The target, formate dehydrogenase subunit delta from Pseudonocardia (possibly one domain of it): MKREESSIPTNVRMANDLAPYVRHFPAAVAHVELAEYLRRYWDSRMRLALFAQIDADQSGSDPLVLAAVALLRGQGTSLPDGP

The starting antibody Fv: VH: QVQLVQSGAEVKKPGSSVKVSCKASGGTSSTDIDGWVRQAPGQGLEWVGSVILLFRKTNYARKFQGRVTITADKSSNIAYMELTSLRFEDTAVYYCAREHSYWYYIGNEIITELEVVWGQGTTVTVSS VL: QSALTQPPSASGSPGQSVTISCTGTYNDIEYSDDVSWYQQHAGKVPKLMIFEVNQRPSGVPDRFSGSKSGNTASLTVSGLQAEDEADYYCSSSTGNRTHHVFGGGTKLTVL

The predicted pose of the binder on its target:
Amino acid sequence: MKREESSIPTNVRMANDLAPYVRHFPAAVAHVELAEYLRRYWDSRMRLALFAQIDADQSGSDPLVLAAVALLRGQGTSLPDGP
Amino acid sequence: QVQLVQSGAEVKKPGSSVKVSCKASGGTSSTDIDGWVRQAPGQGLEWVGSVILLFRKTNYARKFQGRVTITADKSSNIAYMELTSLRFEDTAVYYCAREHSYWYYIGNEIITELEVVWGQGTTVTVSS
Amino acid sequence: QSALTQPPSASGSPGQSVTISCTGTYNDIEYSDDVSWYQQHAGKVPKLMIFEVNQRPSGVPDRFSGSKSGNTASLTVSGLQAEDEADYYCSSSTGNRTHHVFGGGTKLTVL
């Protein structure tokens, strides 16, 4: 019997669970809102762990999470002006 | 410019409940944090709890757990803090505060701006 | 959650520098990147002076600065002025930024 060993790393899973709350926005806005939540409510240890888990394997990451992480690391598009 | 206007002063008996409202005018970010802080007479600031409505995230200080409920109504832009089973020690000015942050790049560095706007405070007096 | 410890008072003469300390646990201060300082004049609402350890909001004079070393955060007020007389509170996010704590406050007197 073949066992499938598929495990989404913990911080990736936690970040993926946030994506549904912002999915109703346009994608360009959604990833900014998600990035702001991660910046504001995740401590630096949680964010660094997320980055390392994504760097090791991007499979299993929600596209919004990948975009938000890129933004947090200075690898994304310019942030929109404030409201 | 966001302005926060709180409901008026309340005098309550021990064992009763109080619900303080905080109406925001201006400001539009859905990730703003609606926080509640109190200050007893002659004392320091004490965090009560917070809510981020978009992510349905609420957090309460341990000493208030079970007695406080913080809610927000996005359509009316009003936040509420309800404190039950009032004690004499709950006599304080209760503030709502809204944190609004935004950020942008200069090169590879993130530059952060943070605004915190406070309501005028609501005096709650618990006396027999 | 843990209390942050501040000296109850501090003082300085105009033009001098004063440093106010805020001591906590590893999780409250040393590992936190979200240490803030608030100024409160008597009878007024608090005002944010420093966020994220050492960042100044727009409109806060650059004579206010923040730092941390180990489990102690510090607010330094240089070029002390009369209007700096107020109560000062440090604040930190604790746990996975799920809870916040304040220090007990420091009354700054300008002599």

The site was mostly helical, with a nonpolar patch (L18, Y21, V22, F25, Y37, Y41) beside a charged stretch (E33, E36, R39, R40). CDR-H2 covered the patch, while CDR-H3 and the light chain met the charges. Binder residues are marked HC (heavy chain) or LC (light chain), unmarked residues are the target's, and numbering is sequential along each chain. All structures and binding effects here were computed, not measured.

The first change was HC I33Q in CDR-H1, where the isoleucine lay against Y41. All told, the variant was predicted to bind about as well as the start, which remained the incumbent. Glutamine still touched Y41 in a shifted pose, suggesting that this contact did not need a purely nonpolar side chain.

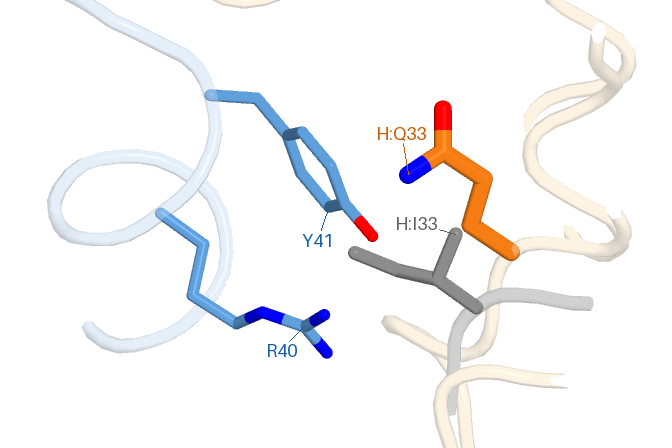
HC I33Q near R40 and Y41, with the old side chain gray, the new one orange and target residues blue. Only one of the repeated predictions is pictured each time, with dashes for its possible hydrogen bonds; the text goes by what most predictions agree on, which may be fewer bonds.

HC R56G in CDR-H2 came with HC Y104R in CDR-H3. The arginine had rested on Y21, and the tyrosine had grazed L79. On a quick pass, the pair seemed to hurt predicted binding and was dropped. No reliable pose emerged, so the cost could not be traced to either change.

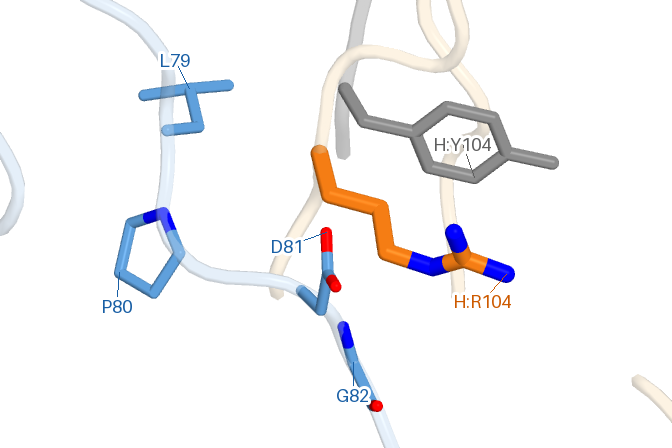
HC Y104R near L79, P80, D81 and G82.

LC E52Q altered a CDR-L2 glutamate that formed a salt bridge with R39. Against the incumbent, it was predicted to make a poorer binder. The pose moved and glutamine only brushed R39. Since the two side chains are nearly the same shape, the missing charge was the likely cause.

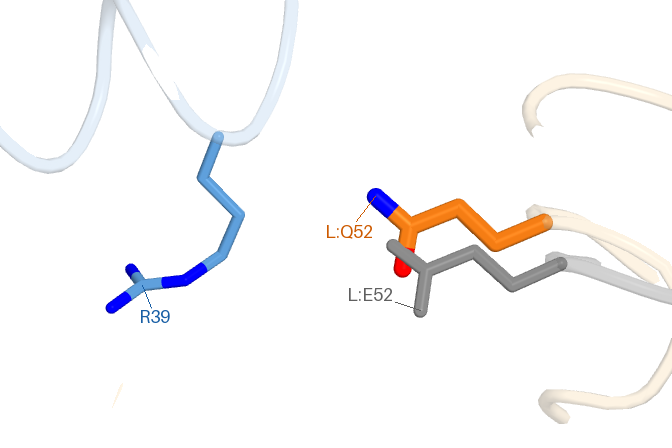
LC E52Q beside R39.

HC S101L and HC I110Y were combined in CDR-H3, where the serine hydrogen-bonded to E36 and R39 and the isoleucine just reached L71. All told, the variant bound more weakly in the model, and no dependable pose was found. Leucine cannot make the serine's side-chain hydrogen bonds, but the bulkier tyrosine could also have been responsible.

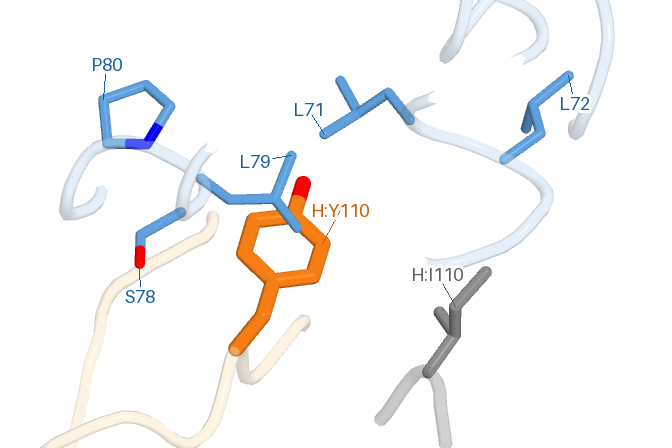
HC I110Y near L71, L72, S78, L79 and P80, with the variant laid onto the earlier design's pose.

LC N96M replaced a CDR-L3 asparagine that sat against M46. At first pass, it looked neutral for predicted binding and was not kept. Methionine reached M14 and W42 as well as M46, but the wider nonpolar contact brought no evident benefit.

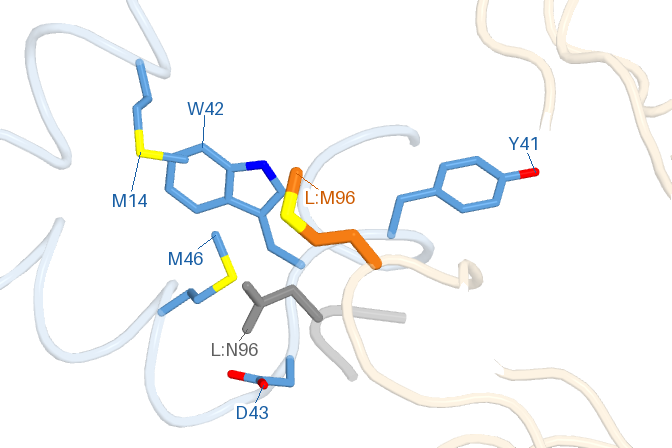
LC N96M among M14, Y41, W42, D43 and M46.

HC I33Q returned, now with LC H99R in CDR-L3. The isoleucine had leaned on Y41, while the histidine had no stable contact with the target. Against the incumbent, the pair was predicted to make a better binder, and this became the new incumbent.

Glutamine stayed on Y41, and the arginine made no lasting contact either. In the shifted pose, the HC T31 backbone hydrogen-bonded to R40 and Y41 and HC W103 met V32, though HC S101 lost its bond to E36. Because HC I33Q alone had been neutral, LC H99R probably contributed indirectly, by itself or together with the glutamine.

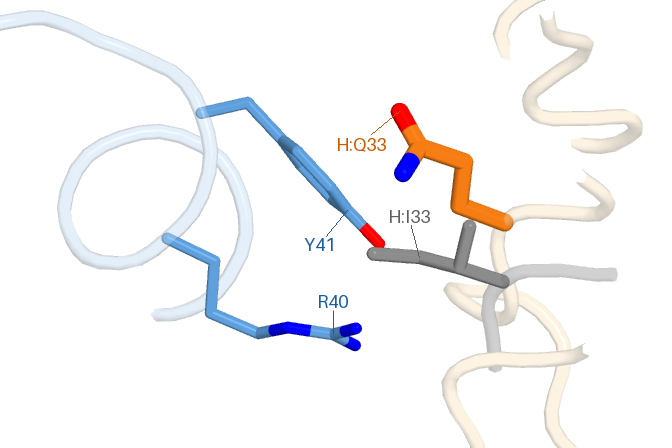
HC I33Q near R40 and Y41.

HC E113M and HC L114G changed neighbouring CDR-H3 residues that lightly touched D81 and R40, respectively. All told, the variant was predicted to bind far more weakly. Neither new residue held a contact, and the pose shifted, taking HC F55 off V22 and HC R56 off Y21. Such light original contacts hardly explained the loss. The pair may have disturbed the loop's shape, perhaps through glycine's flexibility.

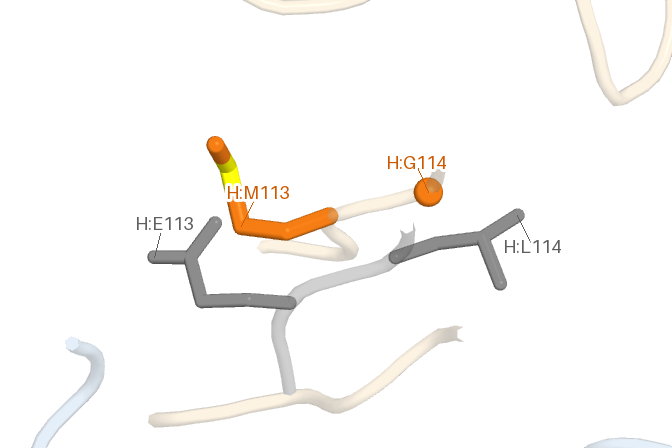
HC E113M and HC L114G, with the old binder laid onto the new pose and no target residue close enough to draw.

LC D33K reversed a charge in CDR-L1. The aspartate hydrogen-bonded to the side chain and backbone of S44, despite lying near the like-charged D43. A quick pass predicted heavy damage to binding. In the altered pose, lysine bonded to the R39 backbone but sat close to the positive charges of R39 and R47. Repulsion and the lost S44 bonds probably both counted.

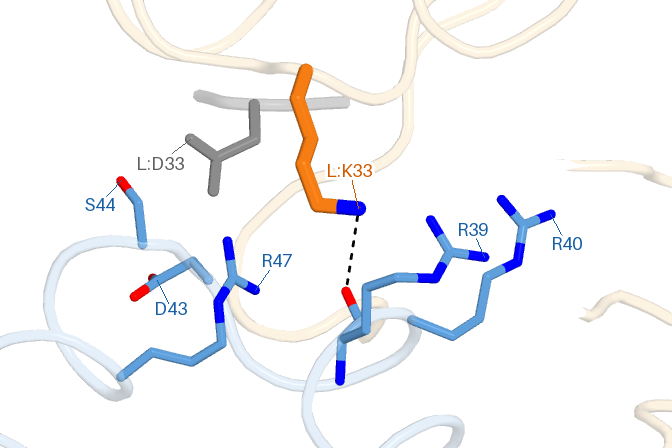
LC D33K among R39, R40, D43, S44 and R47.

HC T31I in CDR-H1 was paired with HC E99P in CDR-H3. The threonine hydrogen-bonded to R40 and, through its backbone, to both R40 and Y41, while the glutamate formed a salt bridge with R40. Against the incumbent, this was predicted to be a poorer binder. Isoleucine lay on E36 and kept the Y41 bond, and proline offered R40 only a backbone bond. HC D32 picked up a salt bridge to R40 as the pose moved, apparently without making up for the two polar side chains removed.

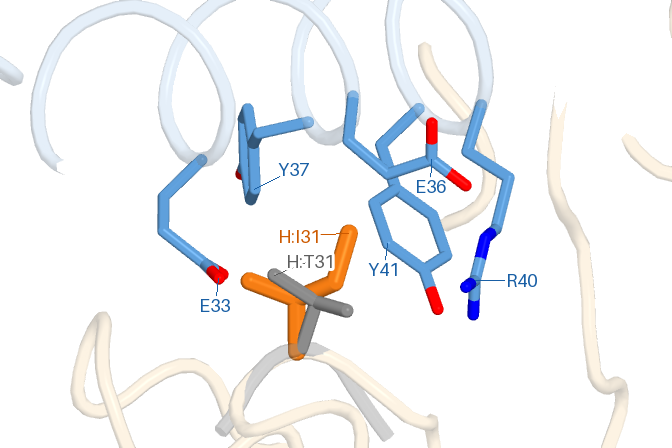
HC T31I among E33, E36, Y37, R40 and Y41.

HC W103T shrank a CDR-H3 tryptophan that covered V29 and V32 and hydrogen-bonded to E33. All told, the variant bound no differently in the model, and the incumbent stood. The pose adjusted, with threonine bonding to R39 and, through its backbone, to E36. These polar contacts may have offset the lost ring.

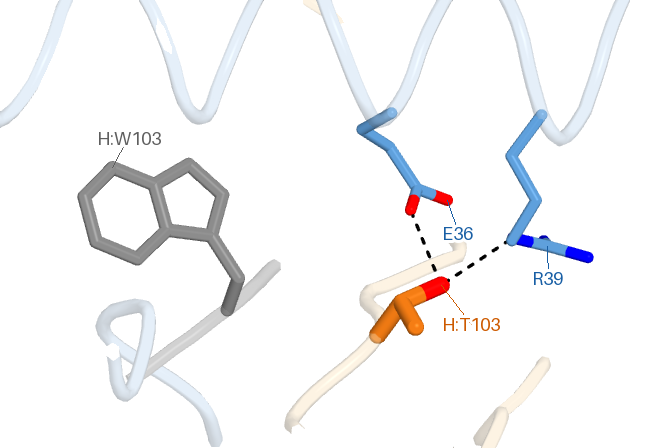
HC W103T near E36 and R39, with the old binder laid onto the new pose.

HC L114F put a ring in place of the leucine that skimmed R40. On a quick pass, predicted binding seemed unaffected, and the change was set aside. Phenylalanine lay more fully on R40, but CDR-H2 contacts with V22 and Y37 were lost, so gains and losses may have cancelled.

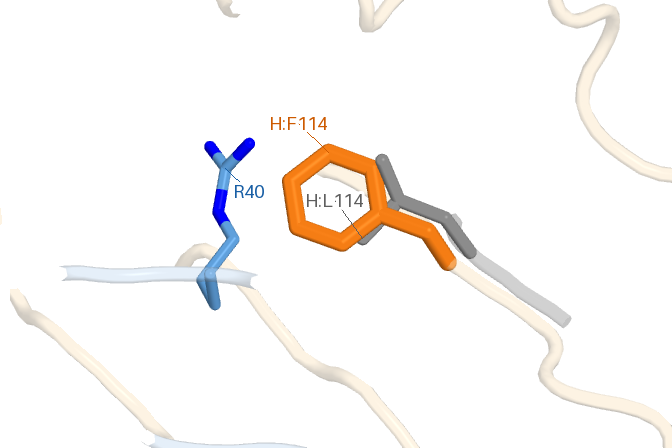
HC L114F beside R40.

HC L114Q came with LC R97G in CDR-L3. The leucine was marginally in touch with R40, and the arginine bonded to the R40 backbone and lay against Y41. Against the incumbent, the pair was predicted to leave the binder essentially unchanged. In a shifted pose, glutamine grazed R40 and glycine scarcely reached Y41. The arginine's contacts therefore looked dispensable, at least in this combination.

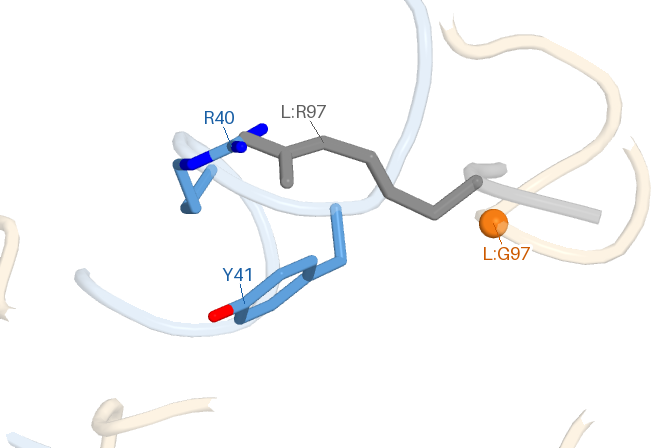
LC R97G near R40 and Y41.

HC I52W enlarged a CDR-H2 residue seated against Y37 and Y41. All told, the variant was predicted to bind about as strongly as the incumbent. Tryptophan touched the same two tyrosines while the pose shifted, so the extra bulk appeared to be accommodated without reward.

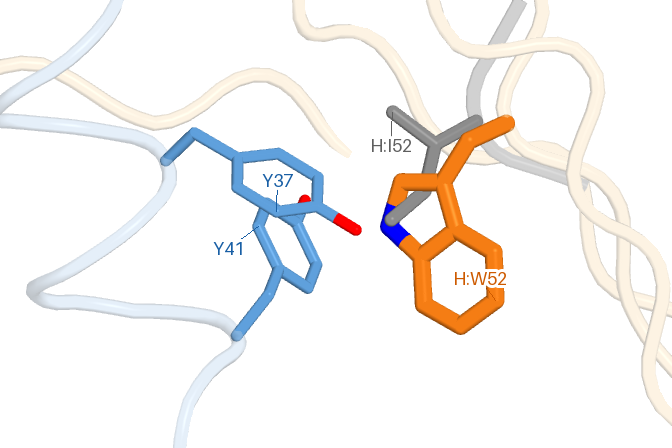
HC I52W beside Y37 and Y41.

HC I52V instead trimmed a carbon from that isoleucine between Y37 and Y41. This too seemed neutral for predicted binding at first pass, and isoleucine stayed. Valine kept both contacts, suggesting that nonpolar side chains of quite different sizes could serve here.

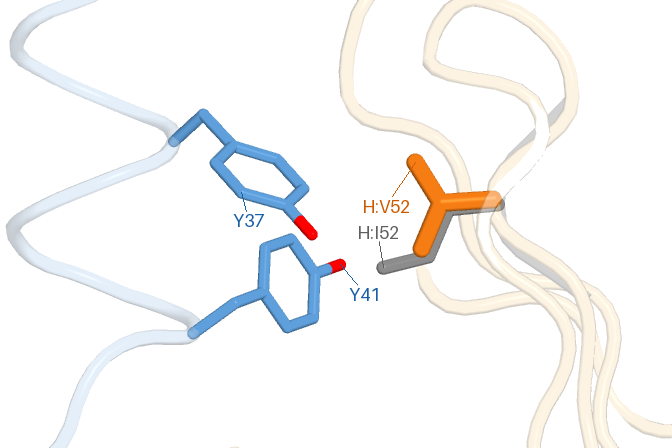
HC I52V beside Y37 and Y41.

LC Q55A shortened a CDR-L2 glutamine that brushed D81. Against the incumbent, it was predicted to be neither better nor worse. Alanine made no persistent contact, and the glutamine had probably contributed little.

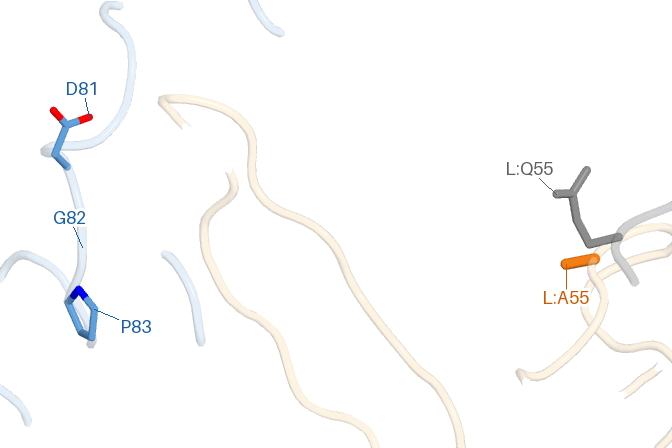
LC Q55A near D81, G82 and P83.

LC E52L revisited the glutamate paired with R39. All told, the variant was computed to bind the target more weakly. Leucine made only glancing contact with R39 and L79. With both a polar and a nonpolar neutral replacement falling short, the salt bridge was the likeliest thing that mattered.

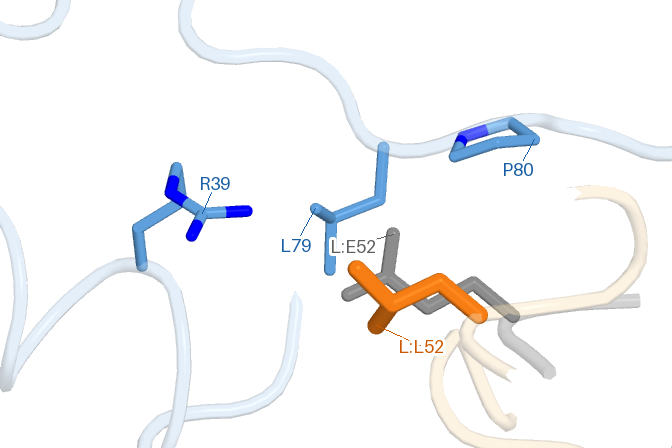
LC E52L near R39, L79 and P80.

LC Q55E put a negative charge on the residue that grazed D81. A quick pass showed no real effect on predicted binding, and the incumbent held. Like alanine, glutamate had no consistent partner, which fitted a position at the edge of the interface.

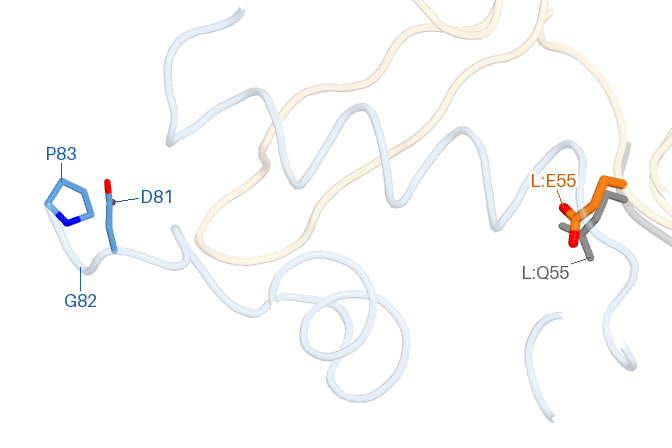
LC Q55E near D81, G82 and P83.

HC T112Y replaced a CDR-H3 threonine that hydrogen-bonded to E36 and lay against E36 and R39. Against the incumbent, it was predicted to make a better binder and was kept. Tyrosine held the R39 contact and reached a hydrogen bond with Q75. HC S101 regained its bond to E36, and HC W103 settled on E36 and L71 while losing its bond to E33. An aromatic ring lies well along an arginine, and that fit, with the longer reach to Q75, plausibly explained the gain.

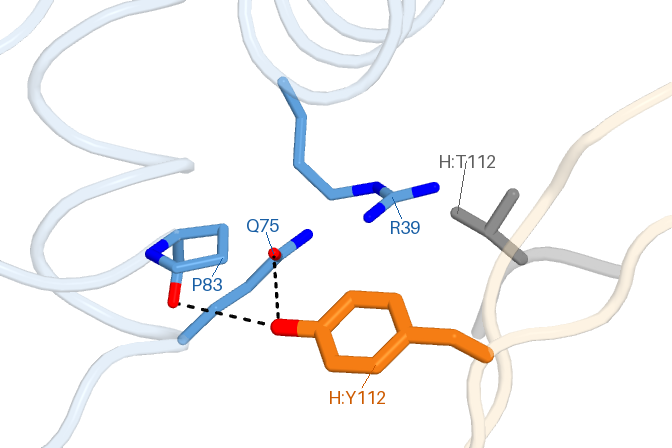
HC T112Y near R39, Q75 and P83, with the old binder laid onto the new pose.

The best design overall carried HC I33Q, HC T112Y and LC H99R: VH: QVQLVQSGAEVKKPGSSVKVSCKASGGTSSTDQDGWVRQAPGQGLEWVGSVILLFRKTNYARKFQGRVTITADKSSNIAYMELTSLRFEDTAVYYCAREHSYWYYIGNEIIYELEVVWGQGTTVTVSS VL: QSALTQPPSASGSPGQSVTISCTGTYNDIEYSDDVSWYQQHAGKVPKLMIFEVNQRPSGVPDRFSGSKSGNTASLTVSGLQAEDEADYYCSSSTGNRTRHVFGGGTKLTVL

It was predicted to bind far better than the start, with moderate confidence in the modelled interface.

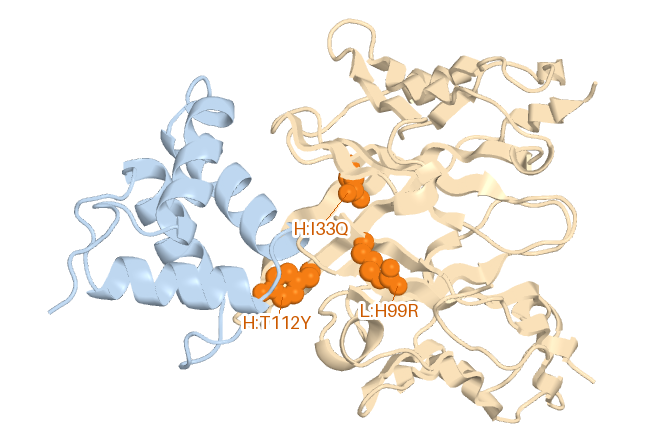
The whole final complex, with the target pale blue, the binder pale orange and side chains that differ from the start as orange spheres.

For this target, the predictions favored acidic side chains facing R39 and R40. LC E52 had the clearest support and bridged both in the final model, with HC E99 and LC D34 also pairing with R40. They favored keeping the aspartate LC D33 at S44, and a tyrosine at HC 112 spanning R39 and Q75. HC Q33 and LC R99 were supported as a pair. HC L54 and HC F55 covered the nonpolar patch, though neither was varied, and HC 52 accepted small or large nonpolar residues against Y37 and Y41. HC 103, LC 55 and LC 96 tolerated the replacements tried.

The predictions argued against neutralizing LC E52 or placing a positive charge at LC 33. They also disfavored four paired changes whose members were never separated: HC R56G with HC Y104R, HC S101L with HC I110Y, HC T31I with HC E99P, and most strongly HC E113M with HC L114G. Added bulk or extra contacts alone did not reliably improve predicted binding.